Nanobody mutations against a Paenibacillus peptidase A2 domain-containing protein

A loop leucine, met by several nanobody side chains at once, was the most distinctive residue of this site on the Paenibacillus peptidase A2 domain-containing protein. All structures were computed, and the effect of each mutation was inferred from the predicted interface rather than measured.

Target sequence: MKLNMIYGLPFVDAVFSHRGKEITVSNVLIDTGSATTLLSAEIALELGLEPELTDTIQTMRGVGGKEFVYEKNLDKLTLDSASILEYTIQIGDMDYGIHINAIIGTDFLTNAKIVVDLSELEIYVKVK

Starting nanobody sequence: EVQLVESGGGLVQAGGSLRLSCVASGIDIEGSIMAWYRQPPGNERDWVATIWSSTTLYADSVKGRFTVSRDNAKNTLYLQMNSLEPEDTATYYCWDFANRIWGQGTLVTVSS

Predicted complex (target, then binder):
Amino acid sequence: MKLNMIYGLPFVDAVFSHRGKEITVSNVLIDTGSATTLLSAEIALELGLEPELTDTIQTMRGVGGKEFVYEKNLDKLTLDSASILEYTIQIGDMDYGIHINAIIGTDFLTNAKIVVDLSELEIYVKVK
Amino acid sequence: EVQLVESGGGLVQAGGSLRLSCVASGIDIEGSIMAWYRQPPGNERDWVATIWSSTTLYADSVKGRFTVSRDNAKNTLYLQMNSLEPEDTATYYCWDFANRIWGQGTLVTVSS
């Protein structure tokens, strides 16, 4: 899968599936500096992942300060040829000063065995 | 101690407007995930709107009529309600997701 380099950052498309709905999400940042995978609150609402009173709230710390997110169990997340079922993601407002719809963190990249090749500007699933 | 206090409810005719306030103390609401819920008489609490720093989400039943906002300097969450309908009659509560606390509620009655 080719990387789309925007402002020097690696973006891809990814497919988020929940309750029989499937959305191909653009402007998904590949971020090896994030331990977790995040989806924008606006797109999460379209998938039926609205905030609920019992949702777990997490505080995230980044270079820009504190951020509050809620956690949801997504039915499926697909990146390139890899899919993970019943995947816990975080939902946030994605107010980073650039257009980001989701962040794929090291949690997903390691579990899905994704290789990020910045020399060829692509990602792929590692084959033995 | 953490407290949320709602105000601004009252009796209004259909088509009218109200602005609700939720004043927070003991927490800083800047950057927090906060929401408005409402409880119609004899019913469960329904989600109305949620706000982050810059992102807002609305239930379909209020989209285009209600606007959630916050004033960080006053530590206050607002709900601007326009084009009110009798179905909007409820006790309105603010909610802070991180601390899992409710305010006392403010009653809105919309007459036909």

Residues were numbered sequentially along each chain, without an antibody scheme, and all mutations were in the binder. Initially, binder Y37, W95, R100 and W102 gathered around that leucine, target L53. CDR2 lay against target helix residues A41 and L45 and the acidic loop bearing D93 and D95, while CDR1 and CDR3 met target strand residue F68.

The T55I mutant was predicted to underperform the starting design. In CDR2, threonine had only grazed target A41, E42 and D93, and isoleucine gave no reliable bound model. Losing a hydroxyl beside acidic residues may have been the cost.

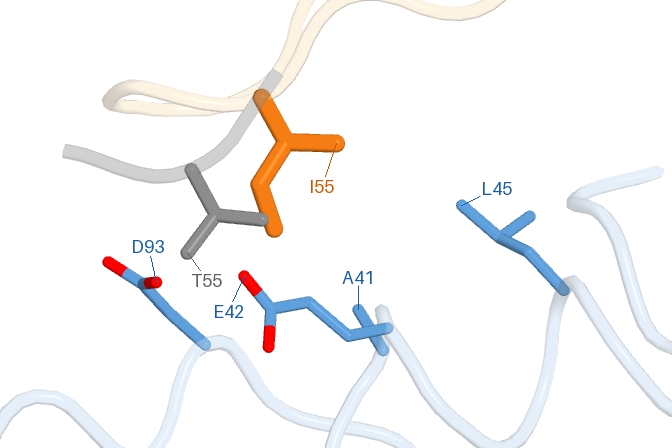
T55I near target A41, E42, L45 and D93, with the old side chain gray, the new one orange and target residues blue. The close-ups each come from a single predicted structure, whose polar contacts are dashed; some don't hold up in repeat predictions, and the text doesn't count them.

The predicted effect of T55G was weaker binding. Glycine removed the side chain near target E42 and D93, and the binder could not be placed with confidence. Added bulk alone therefore seemed unlikely to explain the isoleucine result.

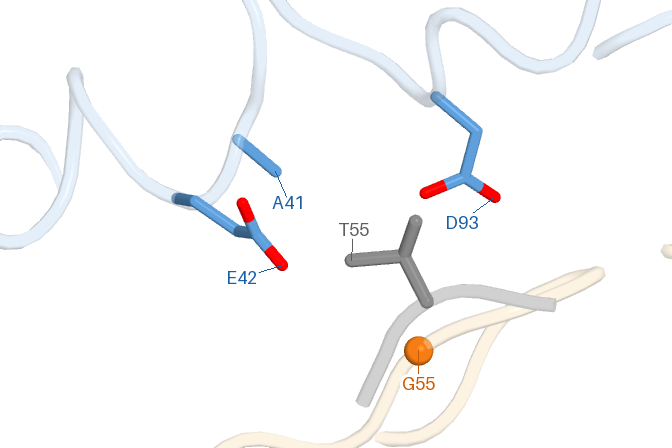
T55G with target A41, E42 and D93.

The binder bearing S32D was predicted to engage the target about as tightly as the starting design. This CDR1 position went from brushing target F68 to resting against it, but a carboxylate has little to offer an aromatic ring.

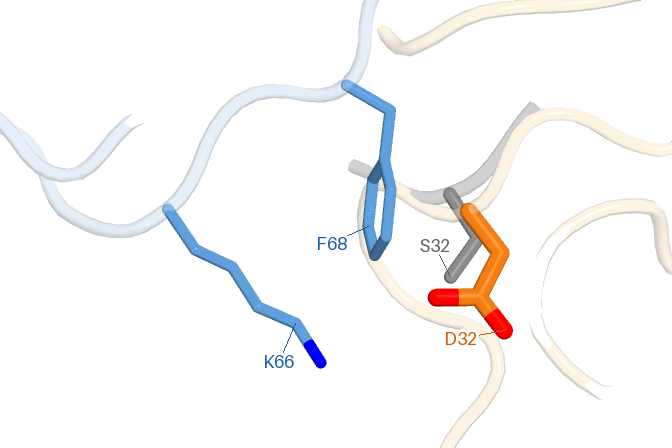
S32D with target K66 and F68.

Adding L57F was expected to make binding much weaker. The CDR2 leucine had sat against target A41 and L45, and phenylalanine left no credible complex. A rigid ring probably fitted poorly against this helix.

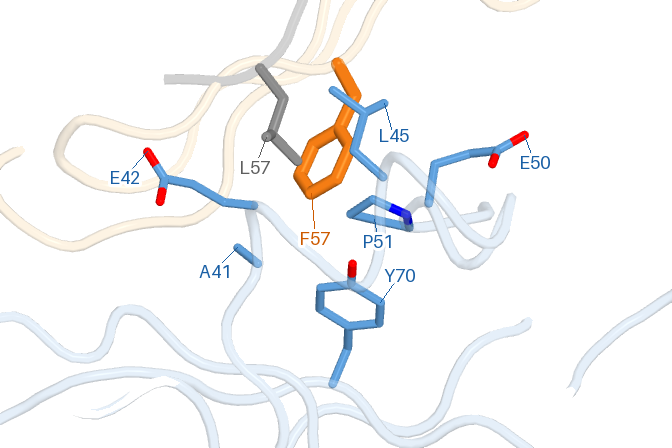
L57F with target A41, E42, L45 and P51.

For I33F, the prediction was essentially unchanged binding. The CDR1 isoleucine had contacted target F68 and V69; phenylalanine kept F68 and exchanged V69 for P51, I57 and Y70. Binder W52 also reached target G92, and binder S53 hydrogen-bonded to target D93, yet the broader contact brought no clear benefit.

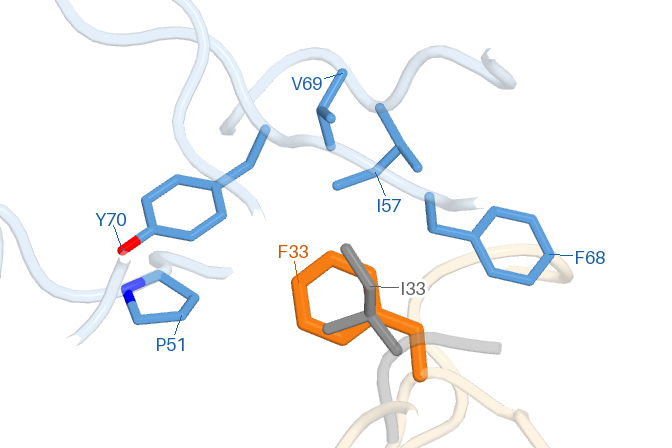
I33F with target P51, I57, F68, V69 and Y70.

The predicted affinity of S53A came out about even with the starting design. Both serine and alanine only skimmed target D93, suggesting that this CDR2 hydroxyl contributed little.

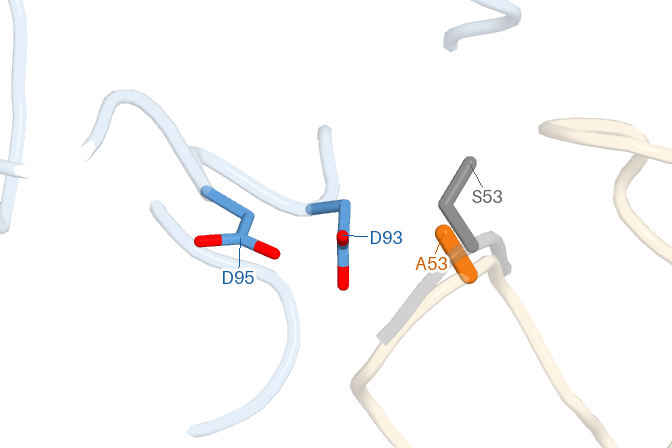
S53A with target D93 and D95.

The L57Y mutant fell far short of the starting design in prediction. Leucine's fit against target A41 and L45 gave way to an uncertain placement, as with phenylalanine, again suggesting too little room for a ring.

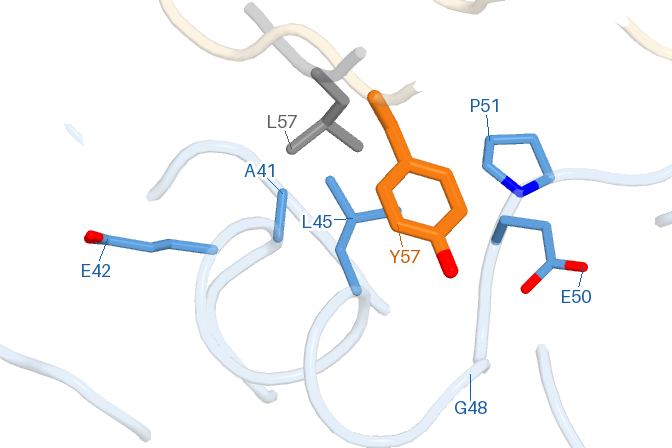
L57Y with target A41, E42, L45 and P51.

The predicted effect of A98V was stronger binding, and this mutant became the best design so far. Like alanine, the CDR3 valine lay against target F68, and its extra methyl groups plausibly covered the ring better. Binder F97 gained contact with target E52, while binder I33 lost target V69.

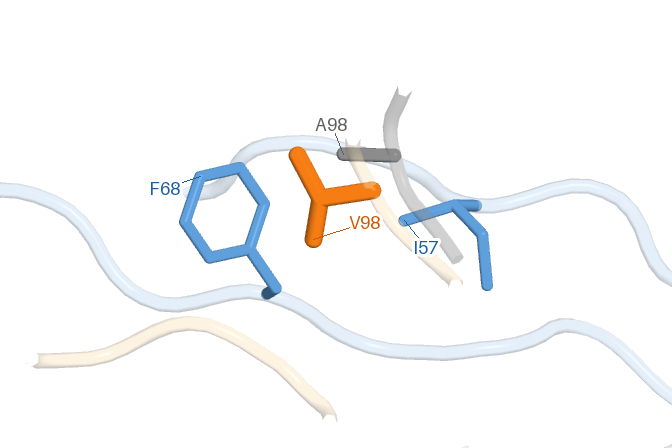
A98V with target I57 and F68.

The binder bearing I33K was predicted to engage far less tightly than the best design so far. Isoleucine had rested on target F68, whereas lysine yielded no dependable complex. A patch that accepted isoleucine or phenylalanine probably penalized a buried charge.

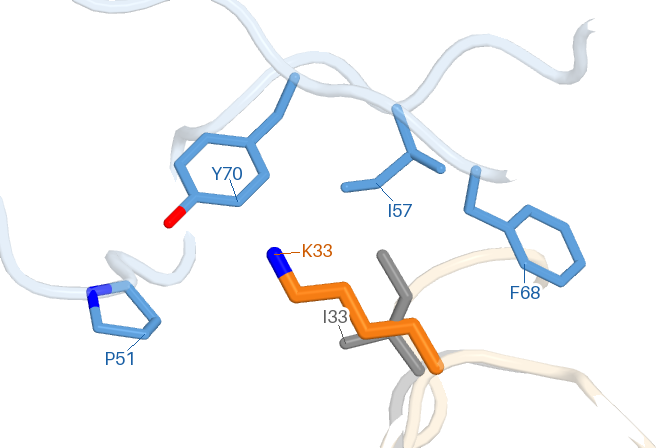
I33K with target P51, I57, F68 and Y70.

Adding F97R was expected to make little difference to binding. The CDR3 phenylalanine had contacted target P51, E52 and I57. Arginine retained I57, hydrogen-bonded to the E52 backbone and formed a salt bridge with target D55. These polar gains may merely have offset the lost ring.

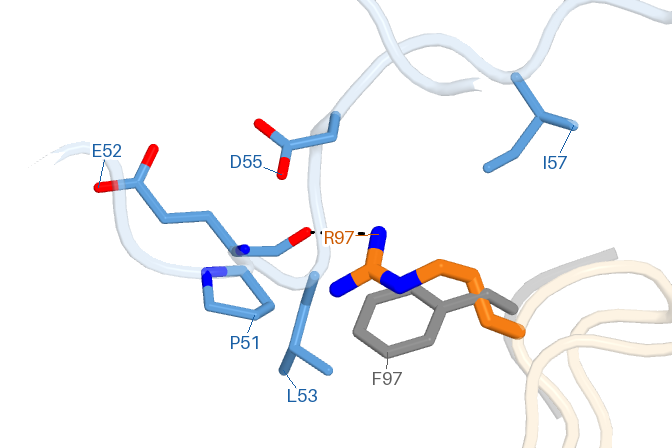
F97R with target P51, E52, D55 and I57.

For T55L, the prediction was reduced binding. In the best design so far, threonine touched target E42 and hydrogen-bonded to D93; leucine met only A41. Binder I33 and W47 lost target F68 and L45, respectively, and binder S54 lost its backbone hydrogen bond to D93. The result again suggested a role for the hydroxyl.

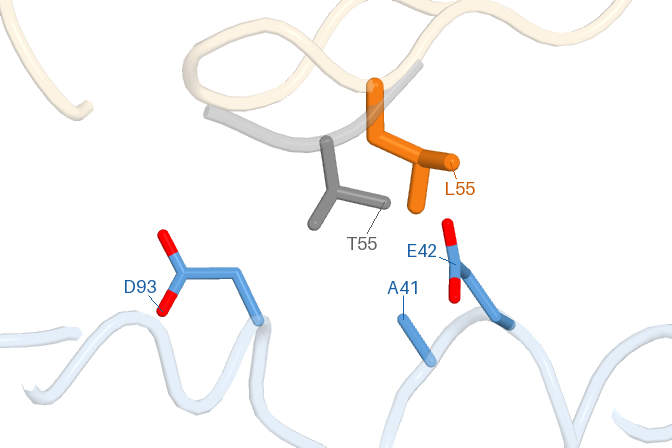
T55L with target A41, E42 and D93.

The predicted affinity of L57G came out behind the best design so far. Leucine had spanned target A41, E42, L45 and P51, while glycine scarcely reached L45. New contacts from binder W52, T55 and F97 to target L45, A41 and L53, respectively, apparently did not make up for the vacated space.

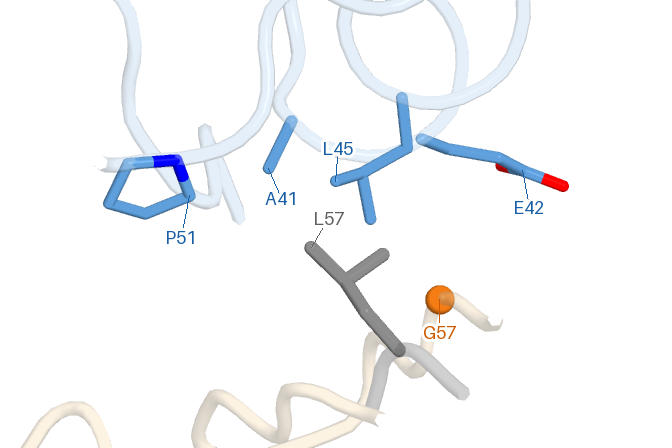
L57G with target A41, E42, L45 and P51.

The V98W mutant was predicted to underperform the best design so far by a wide margin. Tryptophan extended beyond target F68 to I57, V69 and Y70, but the binder shifted. Despite some new contacts, binder I33, W47 and S54 lost their hold on target F68, L45 and D93, respectively. The indole was probably too large for the original orientation.

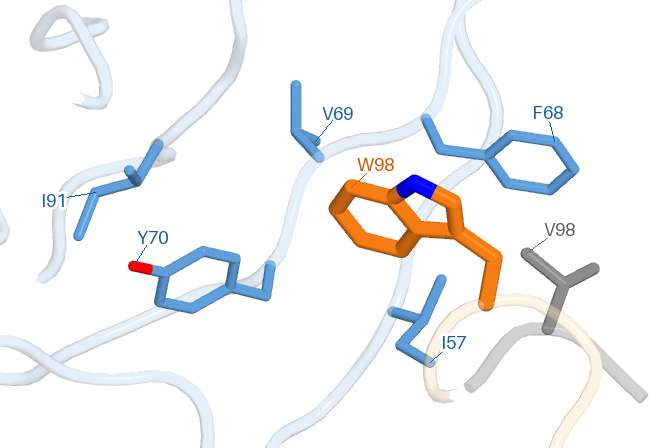
V98W with target I57, F68, V69 and Y70.

The predicted effect of F97Y was stronger binding, and it joined A98V in the best design so far. Tyrosine kept target I57 and traded P51 and E52 for Y70. Contact between the two tyrosines may have helped, although no hydrogen bond appeared and the contacts did not clearly explain the gain.

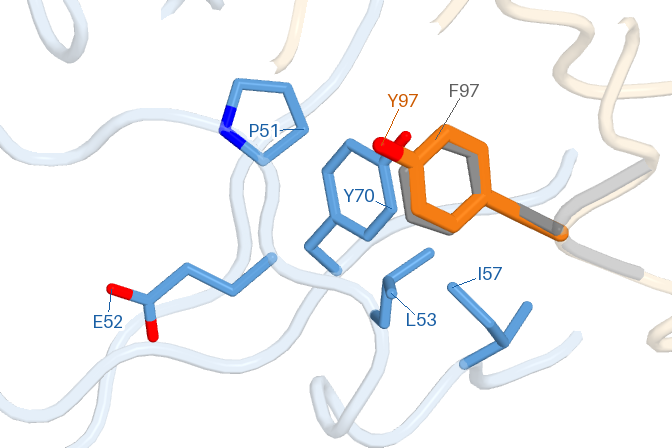
F97Y with target P51, E52, I57 and Y70.

The binder bearing T55M was predicted to engage less tightly than the best design so far. Threonine had touched target E42 and hydrogen-bonded to the backbone and side chain of D93. Methionine lay against A41, E42 and D93 without those bonds, and a new hydrogen bond from binder S54 to target D95 apparently did not compensate.

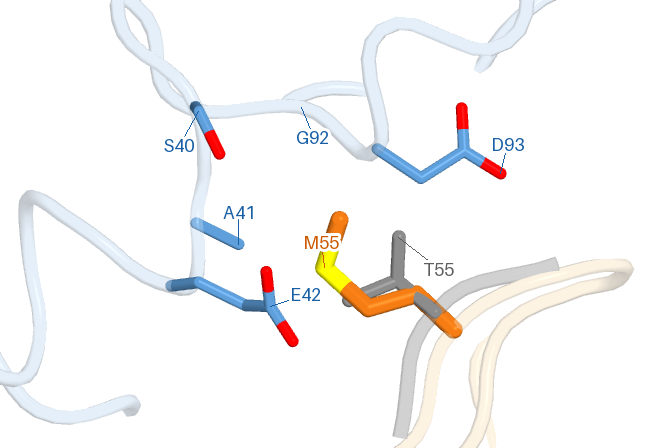
T55M with target A41, E42 and D93.

Adding L57Y, now alongside A98V and F97Y, was expected to make binding much weaker. Where leucine had contacted target A41, E42, L45 and P51, tyrosine again produced no trustworthy complex, so the CDR3 changes had not made the ring acceptable.

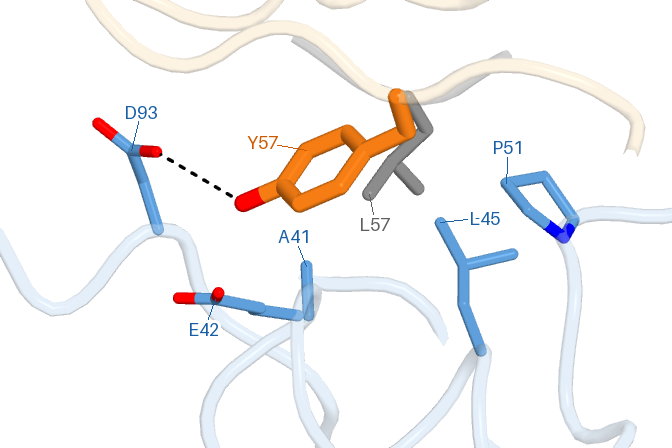
L57Y with target A41, E42, L45, P51 and D93.

For S54Q, the prediction was little change in binding. Glutamine lost the CDR2 serine's side-chain hydrogen bond to target D93 but kept the backbone bond and the contact with D95. The main chain seemed to matter more here.

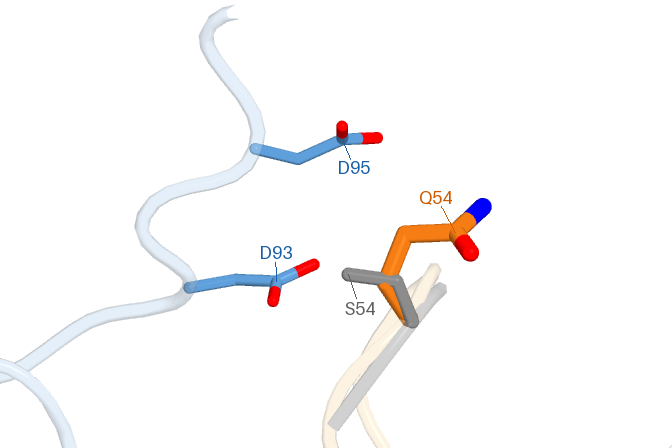
S54Q with target D93 and D95.

The predicted affinity of W95G came out far behind the best design so far. The CDR3 tryptophan had pressed against target L53, and glycine made no lasting contact. Binder Y37, S54 and Y97 gained interactions, while binder S53 lost its hydrogen bond to target D93. Removing the indole probably opened a cavity beside L53 and may also have unsettled CDR3.

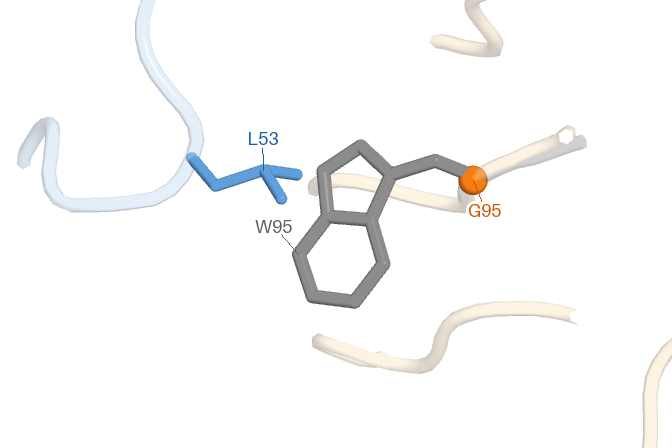
W95G with target L53.

The W52L mutant was predicted to far outperform the best design so far, and replaced it. The CDR2 tryptophan had contacted target A41, Y70 and D93 and hydrogen-bonded to the F68 backbone; leucine touched only A41 and G92. Binder I33 regained target V69, and binder S53 gained a backbone hydrogen bond to D93. Binder S53 and S54 lost their side-chain bonds to D93, and S54 left target D95. The smaller residue may have let CDR2 settle more comfortably, though the contacts alone did not explain so large a gain.

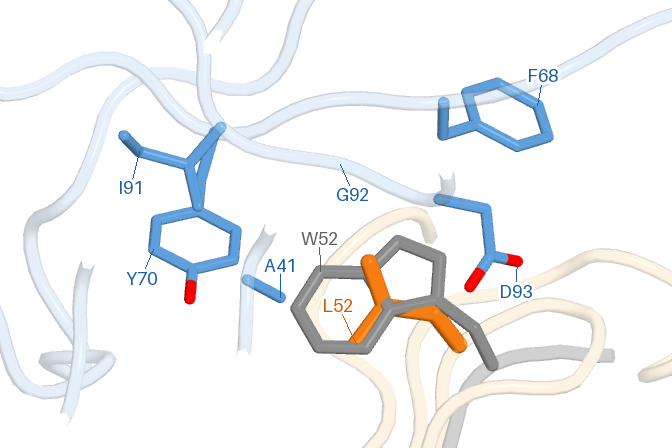
W52L with target A41, F68, Y70, G92 and D93.

The best design overall carried W52L, F97Y and A98V. Its interface was modelled with confidence, and its predicted binding was far stronger than at the start.

Final nanobody sequence: EVQLVESGGGLVQAGGSLRLSCVASGIDIEGSIMAWYRQPPGNERDWVATILSSTTLYADSVKGRFTVSRDNAKNTLYLQMNSLEPEDTATYYCWDYVNRIWGQGTLVTVSS

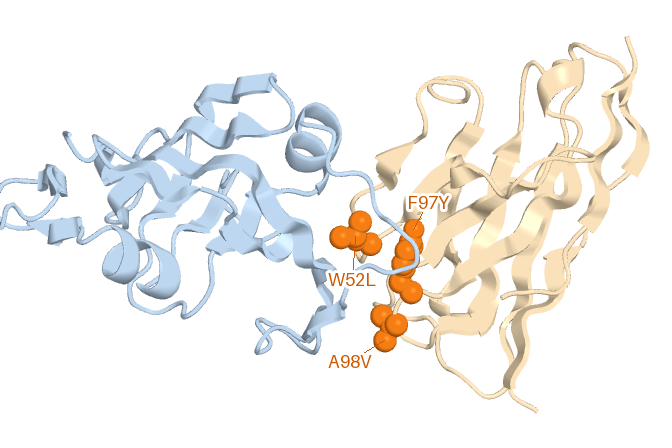
The final complex, with the target pale blue, the binder pale orange and side chains differing from the start as orange spheres.

The predictions favored well-sized hydrophobic side chains at the center of this interface. Target L53 called for the large ring of binder W95, accompanied by Y37 and W102, which were not varied. The target surface around A41 and L45 suited leucine at binder position 57, and leucine beat tryptophan at 52. Target F68 was best served by valine at binder 98, with isoleucine or phenylalanine at 33, and target I57 by tyrosine at 97.

At the acidic edge, the predictions favored binder T55 and backbone hydrogen bonds from CDR2 to target D93, while binder positions 32, 53 and 54 tolerated the substitutions tried. The binder changes to avoid were rings or glycine at 57, lysine at 33, tryptophan at 98, glycine at 95, and nonpolar residues or glycine at 55. Extra contacts, even a salt bridge, did not by themselves improve predicted binding.